# An antibody Fv against general stress protein CsbD

The surface this antibody covers is a short loop of the target, the helices on either side of it, and a lysine from an earlier loop. The target is general stress protein CsbD from Hyphomicrobiaceae.

Target sequence: MTDNAQAQKNTQTNTASPSGMRGEIEQKWGKFSHQEIRALKDNADLVSQVQSKYSLDHEEAKREVDAFANGRQL

Starting heavy and light variable domains: VH: QVQLVQSGAEVKKPGSSVKVSCKASGYTDDVYAMHWVRQAPGQGLEWMGWIKPYFDRIQYNEKFKGRVTITADKSTSTAYMELSSLRSEDTAVYYCARFEQLVYYWGQGTTVTVSS VL: DIQMTQSPSSLSASVGDRVTITCKASQNILINLAWYQQKPGKAPKSLISSASKLLSGVPSRFSGSGSGTDFTLTISSLQPEDFATYFCQQYYSSTSTFGQGTKVEIK

A model of the two together, with the target as the first chain:
Amino acid sequence: MTDNAQAQKNTQTNTASPSGMRGEIEQKWGKFSHQEIRALKDNADLVSQVQSKYSLDHEEAKREVDAFANGRQL
Amino acid sequence: QVQLVQSGAEVKKPGSSVKVSCKASGYTDDVYAMHWVRQAPGQGLEWMGWIKPYFDRIQYNEKFKGRVTITADKSTSTAYMELSSLRSEDTAVYYCARFEQLVYYWGQGTTVTVSS
Amino acid sequence: DIQMTQSPSSLSASVGDRVTITCKASQNILINLAWYQQKPGKAPKSLISSASKLLSGVPSRFSGSGSGTDFTLTISSLQPEDFATYFCQQYYSSTSTFGQGTKVEIK
Repeated sequence: MTDNAQAQKNTQTNTASPSGMRGEIEQKWGKFSHQEIRALKDNADLVSQVQSKYSLDHEEAKREVDAFANGRQL
Repeated sequence: QVQLVQSGAEVKKPGSSVKVSCKASGYTDDVYAMHWVRQAPGQGLEWMGWIKPYFDRIQYNEKFKGRVTITADKSTSTAYMELSSLRSEDTAVYYCARFEQLVYYWGQGTTVTVSS
Repeated sequence: DIQMTQSPSSLSASVGDRVTITCKASQNILINLAWYQQKPGKAPKSLISSASKLLSGVPSRFSGSGSGTDFTLTISSLQPEDFATYFCQQYYSSTSTFGQGTKVEIK
């Protein structure tokens, strides 16, 4: 079904979806806001935030982030 | 805040099994783990295991390997812990606990007494 | 498994006293430590997460400190309702473990 193609001309950067690795974080971990994703400093920060938001023990949070990152760095 | 209500006290003979239920009410987010922790009379707290129903993951304390089974029914927001081959040293209060905000929120406890 | 050693195992104190309870982990657990209060016949009540984060509704006389292996729970001015047993708990590993407890008794 074709939606109305009229795009909002007043684009706000705070509403833009993250891209690349940060976009993948949004898709994998829905408890993050766009602002929180933008604020992530490094992979250790991602571990800490995933741990807090999902109430995981440290080992599990680190395992989840390491597997997700697959060698990539924020 | 989640409230956890456990099944009633049980008296069991050695060699039998017990199955304790824990029903969550209020906010029920399957993302968070349900843990089982026991406390023998006059003793400290002993972690038994957890289940994360959203992720279909379970972890057991190796001390109970082969004797403990943890399950959950998402449709009723109820978790279960079954301990088999009961011994007198399994006499304890058994707690379910939701691990949320990096702490436990506890059920009221279920007393299980194992005696001949 | 990560062993958690609390000290002292018990103490006697008066209302108004400053009480300090320690918890030592057998390996580095960063700040992955919680504190609980338990009164006889009751389920434990959560006090502190992340070594020092006071939970909502917990009186400000409770505080936690430490990181790595050495952690402290402090009650700055003991109140009658604080006579209880206190436990630390690590959540660094997937096999969570507790300290053996510290019983705080009236002197």

All structures and binding outcomes here are computed, and none is measured. Residues are numbered sequentially along each chain, without an antibody numbering scheme. Each variant is built on the baseline, the best design so far, and compared with it.

## The CDR3 loops and their surroundings

The first variant is heavy F99V/light S94M. Heavy Phe99 rests against target Ser55 and hydrogen-bonds to it through its backbone, while light Ser94 bonds to target Asp57 and Glu59. Predicted binding deteriorates sharply. No reliable pose emerges, and the two replacements cannot be judged separately.

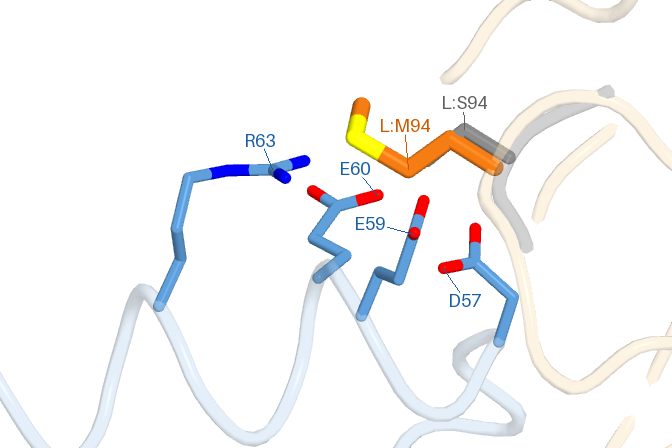
Light S94M is overlaid on the earlier pose near target Asp57, Glu59 and Glu60, with the old side chain gray, the new one orange and the target blue. Here and below, any dashes link polar atoms that lie close in one sampled model; only those that persist from model to model count as bonds in the text.

Heavy F99W enlarges that same ring beside target Ser55. The model says it weakens the interface. Tryptophan adds hydrogen bonds to Ser55, but heavy Glu100 loses its own, so the larger ring may disturb the loop.

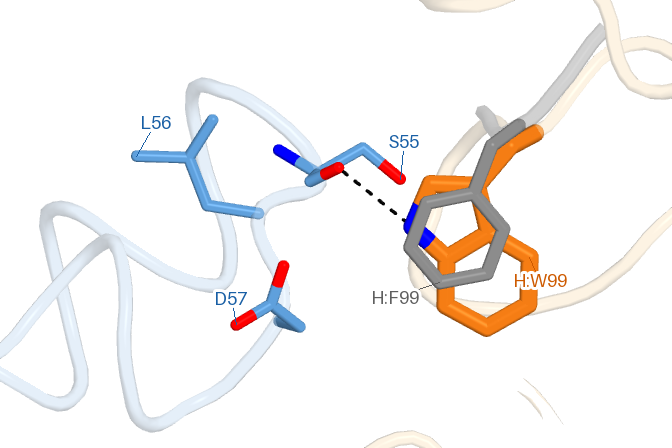
Heavy F99W is shown with target Ser55, Leu56 and Asp57.

Heavy V31I/F99G lengthens the valine lying against target Tyr54 and removes the ring at Ser55. This variant is expected to bind far less strongly. It has no dependable pose; a flexible glycine could loosen CDR3, though neither replacement is isolated.

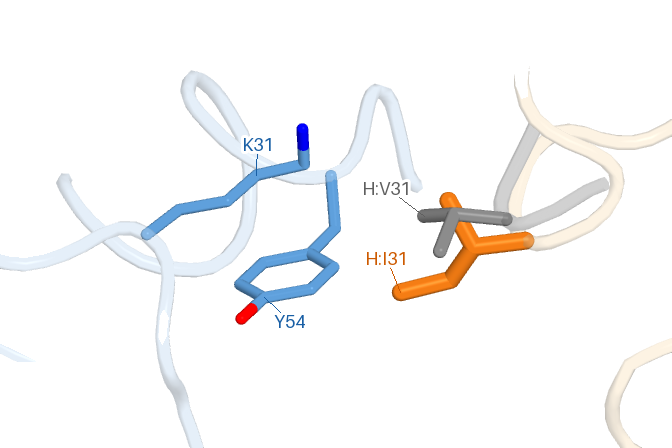
Heavy V31I is overlaid on the earlier pose beside target Lys31 and Tyr54.

Heavy E100D shortens a residue whose backbone bonds to target Ser55. The binder ends up much worse in the prediction. No convincing complex forms, and since the charge is conserved, glutamate's reach may help shape the loop.

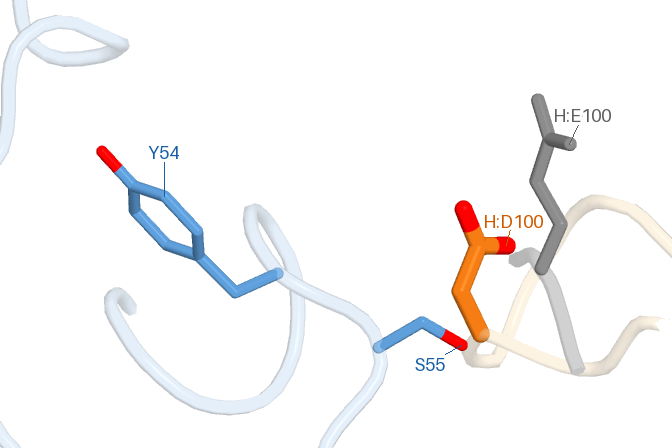
Heavy E100D is overlaid on the earlier pose beside target Tyr54 and Ser55.

## Heavy CDR1 and light CDR3

Heavy V31L changes the valine against target Tyr54 on its own. Computed binding deteriorates. Leucine leans on target Lys31 instead, and heavy Tyr32 loses its hydrogen bond to the backbone of target Lys53. Leucine's shape may suit this spot poorly.

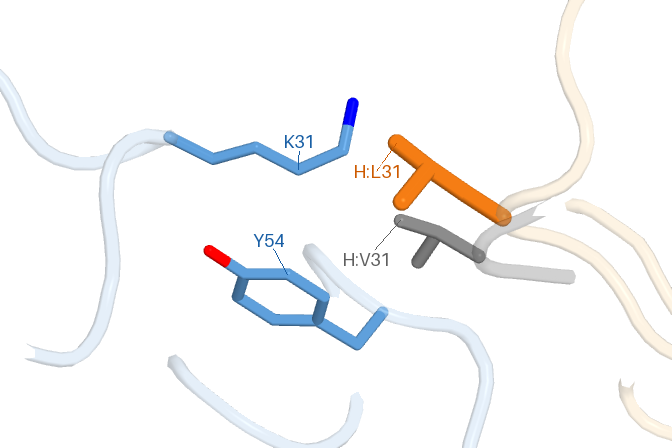
Heavy V31L is shown with target Lys31 and Tyr54.

Heavy D29E lengthens the acid that forms a salt bridge with target Lys31. The model leaves binding roughly unchanged. Glutamate only grazes the lysine, and the heavy Tyr32 bond to target Lys53 disappears, suggesting that neither contact is essential.

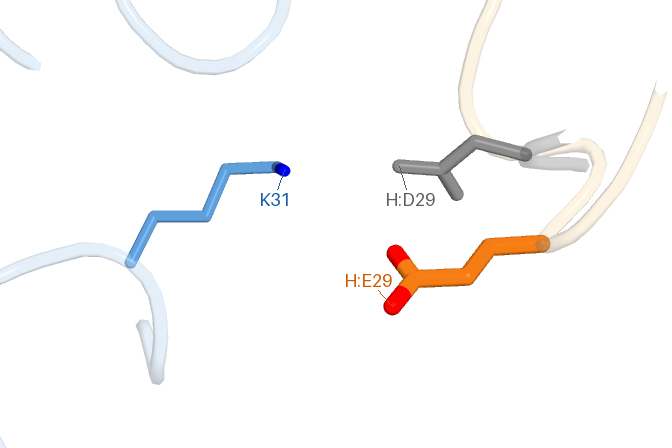
Heavy D29E is shown with target Lys31.

Light S94Y puts a large ring in place of the serine bonded to target Asp57 and Glu59. It seems from the model to bind about as strongly as the baseline. Tyrosine gives up Asp57 but keeps the backbone bond to Glu59 and lies against it. New packing on target Leu56 and Glu60 may offset other losses, including heavy Lys52's salt bridge to Glu60.

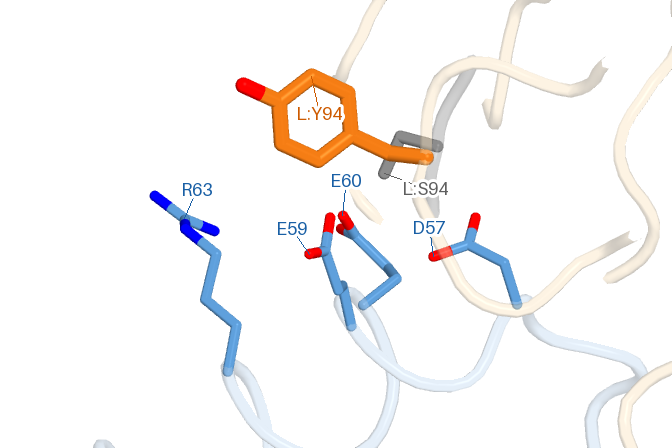
Light S94Y is shown with target Asp57, Glu59, Glu60 and Arg63.

Heavy V31H trades the valine at target Tyr54 for a polar ring. The binder ends up with better predicted binding, and this variant becomes the baseline. Histidine makes no consistent target contact here, light Leu30 gains packing on target His58, and heavy Tyr32 loses its bond to Lys53. These contacts do not clearly explain the gain.

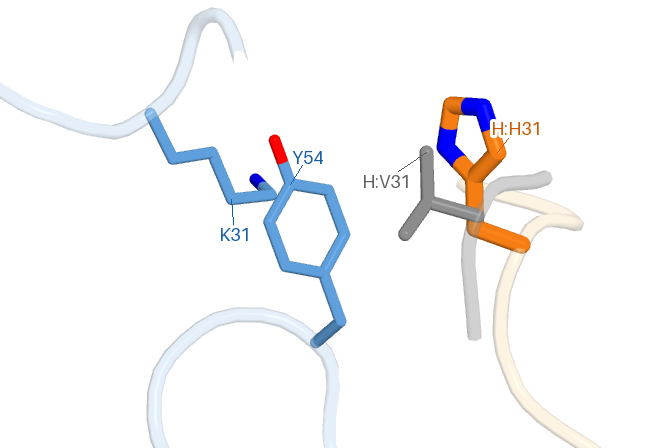
Heavy V31H is shown with target Lys31 and Tyr54.

## Around target Ser55 and His58

Heavy L102G removes a side chain that covers target Gln51, Ser52 and Ser55, at a position whose backbone also bonds to Ser55. Predicted binding falls steeply. The model finds no trustworthy pose, probably because glycine both empties the packing site and frees the backbone.

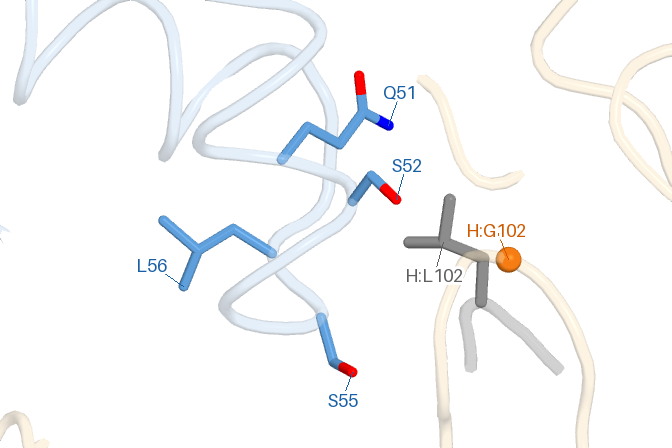
Heavy L102G is shown with target Gln51, Ser52, Ser55 and Leu56.

Light S94G strips back the serine that bonds to target Asp57 and Glu59. The model says binding holds about level. Glycine hardly reaches either acid, while light Tyr92 gains packing on Glu59, which may compensate.

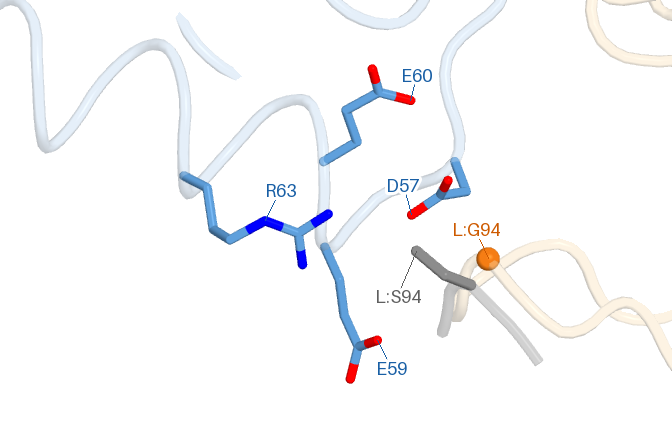
Light S94G is shown with target Asp57, Glu59, Glu60 and Arg63.

Heavy L102G/light L30I pairs removal of the leucine over target Ser55 with reshaping of the leucine against target His58. This variant is expected to bind far less strongly. Its pose is unresolved, and because heavy L102G alone does the same, little can be learned about light Ile30.

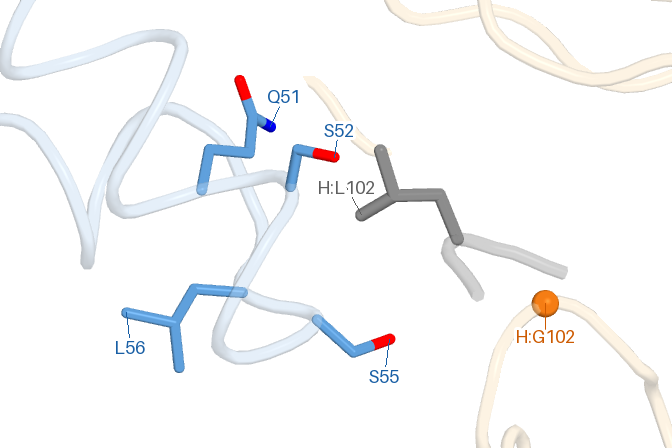
Heavy L102G is overlaid on the earlier pose beside target Gln51, Ser52, Ser55 and Leu56.

Light S94Y again replaces the serine at target Asp57 and Glu59, now with heavy His31 present. The binder ends up far worse in the model. It adopts a different pose, with the tyrosine against target Ala16 and Ser17. Tolerance of this ring apparently depends on the rest of the binder.

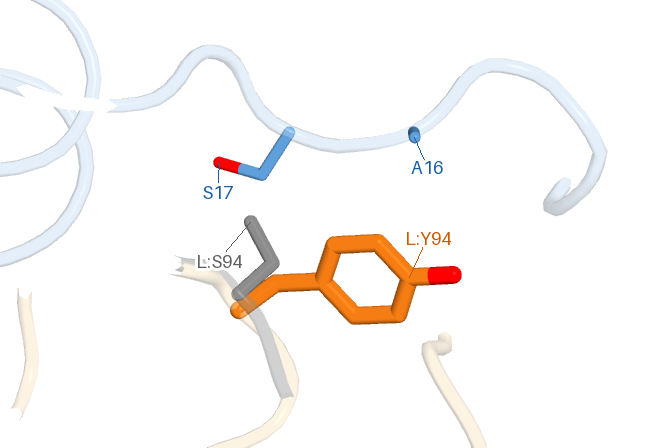
Light S94Y is shown near target Ala16 and Ser17, with the earlier binder overlaid on the new pose.

Heavy Y104F/light Y91F removes two hydroxyls. Heavy Tyr104 has no lasting target contact, and light Tyr91 bonds backbone to backbone with target His58. Computed binding improves, and both replacements enter the baseline. Light Phe91 keeps that bond, heavy Phe104 stays off the target, and light Leu30 loses its packing on His58. Better packing within the antibody is a possible cause, but neither replacement can take the credit alone.

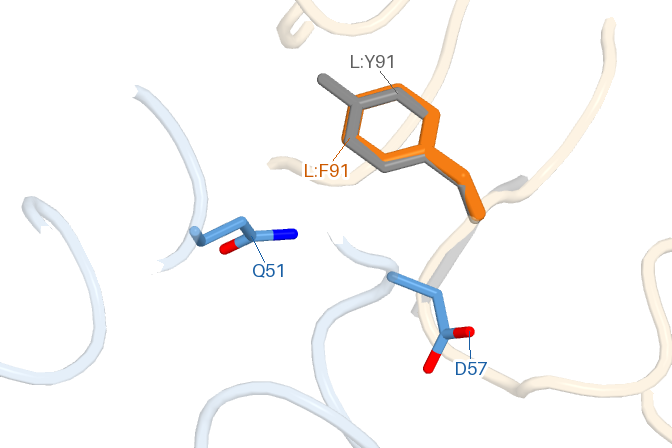
Light Y91F is shown with target Gln51 and Asp57.

Heavy F99I substitutes a branched side chain for the ring, which now touches both target Ser55 and Leu56. The model says this greatly weakens the interface. Isoleucine holds Ser55 but misses Leu56, and heavy Leu102 loses its backbone bond to Ser55. Taken with the other replacements here, this suggests that phenylalanine's particular size and shape keep CDR3 aligned.

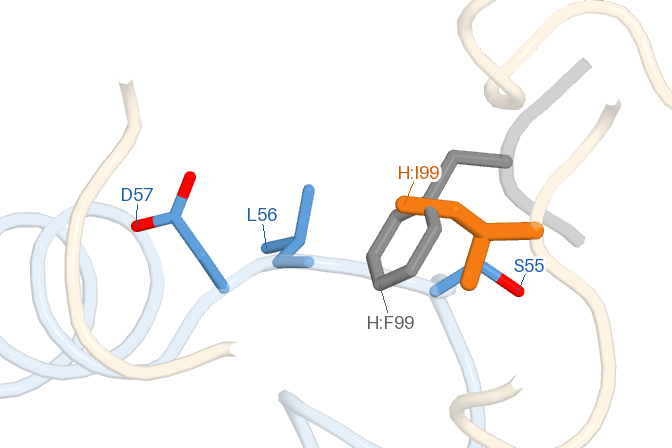
Heavy F99I is shown with target Ser55, Leu56 and Asp57.

## Heavy CDR2 and light CDR1

Heavy K52R changes a lysine that forms a salt bridge with target Glu60. The variant is predicted to bind more strongly and becomes the baseline. Arginine keeps the bridge and packs against target Leu56, while heavy Trp50 gains contact with Glu60. The broad, flat guanidinium group probably adds enough contact to outweigh repulsion from nearby target Arg63.

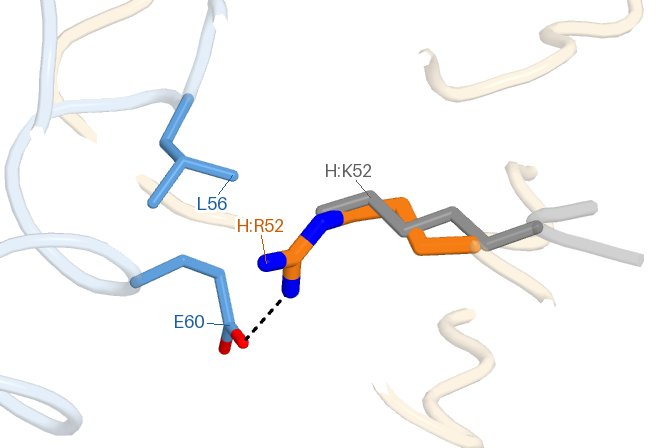
Heavy K52R is shown with target Leu56 and Glu60.

Heavy Y54I replaces a ring that only brushes target Tyr54. Modelled binding ends up about as before. Isoleucine makes no regular contact, while heavy Arg52 bonds to the backbone of target Ser55 and heavy Arg57 pairs with target Glu64. Heavy position 54 appears peripheral, and the baseline keeps its tyrosine.

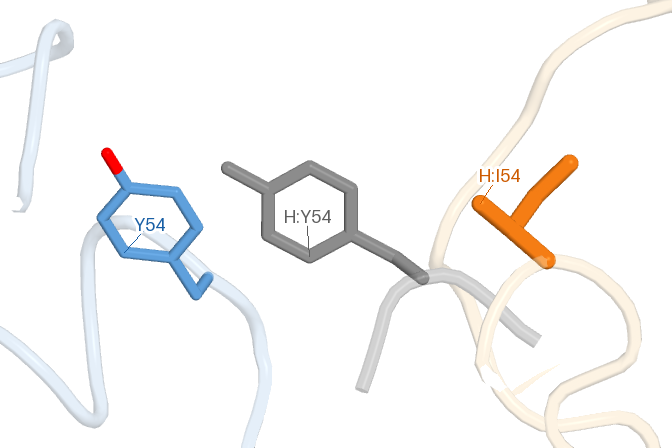
Heavy Y54I is shown with target Tyr54.

Light N32I makes a hydrophobic residue of the asparagine that hydrogen-bonds to target Gln51. Predicted binding deteriorates severely. Isoleucine packs on target His58 and light Ser94 on Glu59, but these contacts apparently cannot replace the polar pairing.

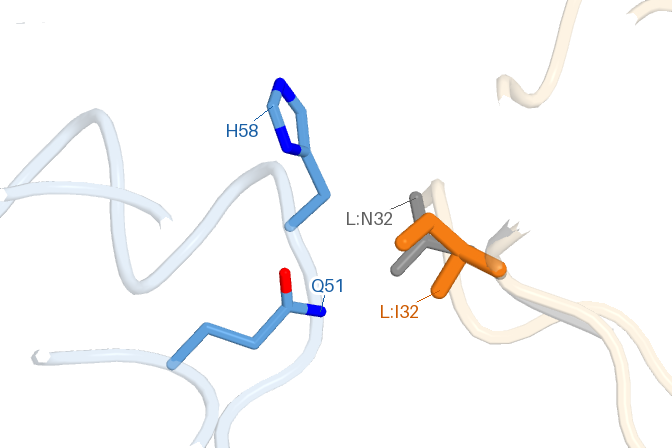
Light N32I is shown with target Gln51 and His58.

Heavy W50Y shrinks the ring lying against target Glu60. The model finds binding essentially intact, and the baseline stays. Tyrosine just skims target Asp57 and Glu60, and heavy His31 loses the packing it has by now acquired on target Tyr54. A new heavy Arg52 bond to the target Ser55 backbone and light Leu30 packing on His58 may balance this.

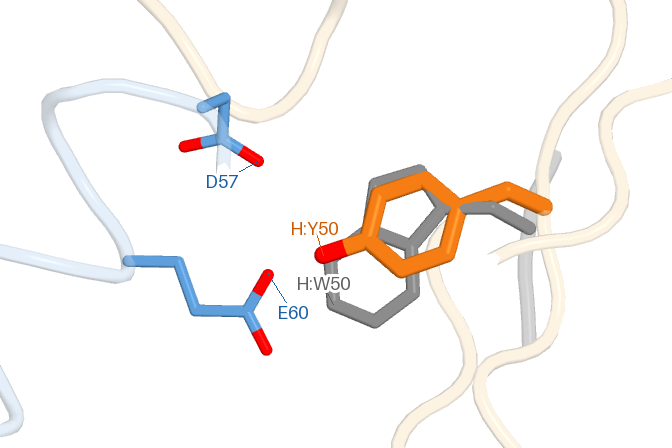
Heavy W50Y is shown with target Asp57 and Glu60.

## The assembled interface

The best design carries heavy V31H/K52R/Y104F and light Y91F. It is predicted to bind far better than the start, with a confidently modelled interface.

Final sequences: VH: QVQLVQSGAEVKKPGSSVKVSCKASGYTDDHYAMHWVRQAPGQGLEWMGWIRPYFDRIQYNEKFKGRVTITADKSTSTAYMELSSLRSEDTAVYYCARFEQLVFYWGQGTTVTVSS VL: DIQMTQSPSSLSASVGDRVTITCKASQNILINLAWYQQKPGKAPKSLISSASKLLSGVPSRFSGSGSGTDFTLTISSLQPEDFATYFCQQFYSSTSTFGQGTKVEIK

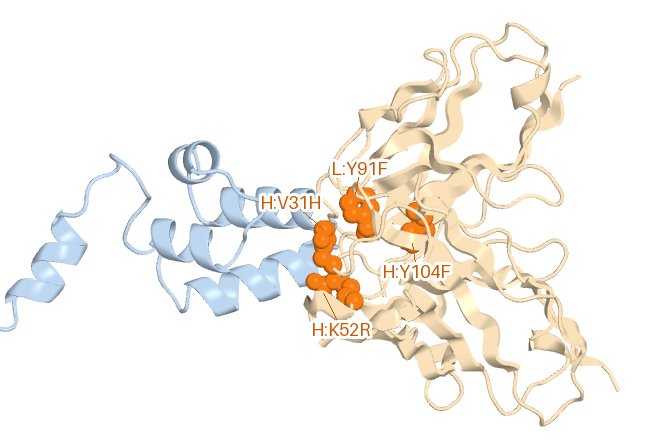
The final complex shows the target in pale blue, the binder in pale orange and the side chains that differ from the start as orange spheres.

The predictions favor a heavy CDR3 whose backbone, from positions 99 to 102, hydrogen-bonds to target Ser55. That arrangement appears to need phenylalanine at 99, the full length of glutamate at 100 and leucine's hydrophobic bulk at 102. On the light chain, they favor a polar Asn32 facing target Gln51, and retain backbone bonds from Phe91 and Tyr92 to target His58 and Glu59. Light Phe91 is supported only in combination with heavy Phe104.

Around this core, the models prefer arginine at heavy 52, against target Leu56 and Glu60, and histidine at heavy 31, which in the final complex rests on target Lys31 and Tyr54. Heavy 29, 50 and 54 tolerate the replacements tried, and light 94 can be serine or glycine. The predictions argue against resizing heavy 99, shortening heavy 100, glycine at heavy 102, leucine at heavy 31, isoleucine at light 32, and tyrosine at light 94 once heavy His31 is present.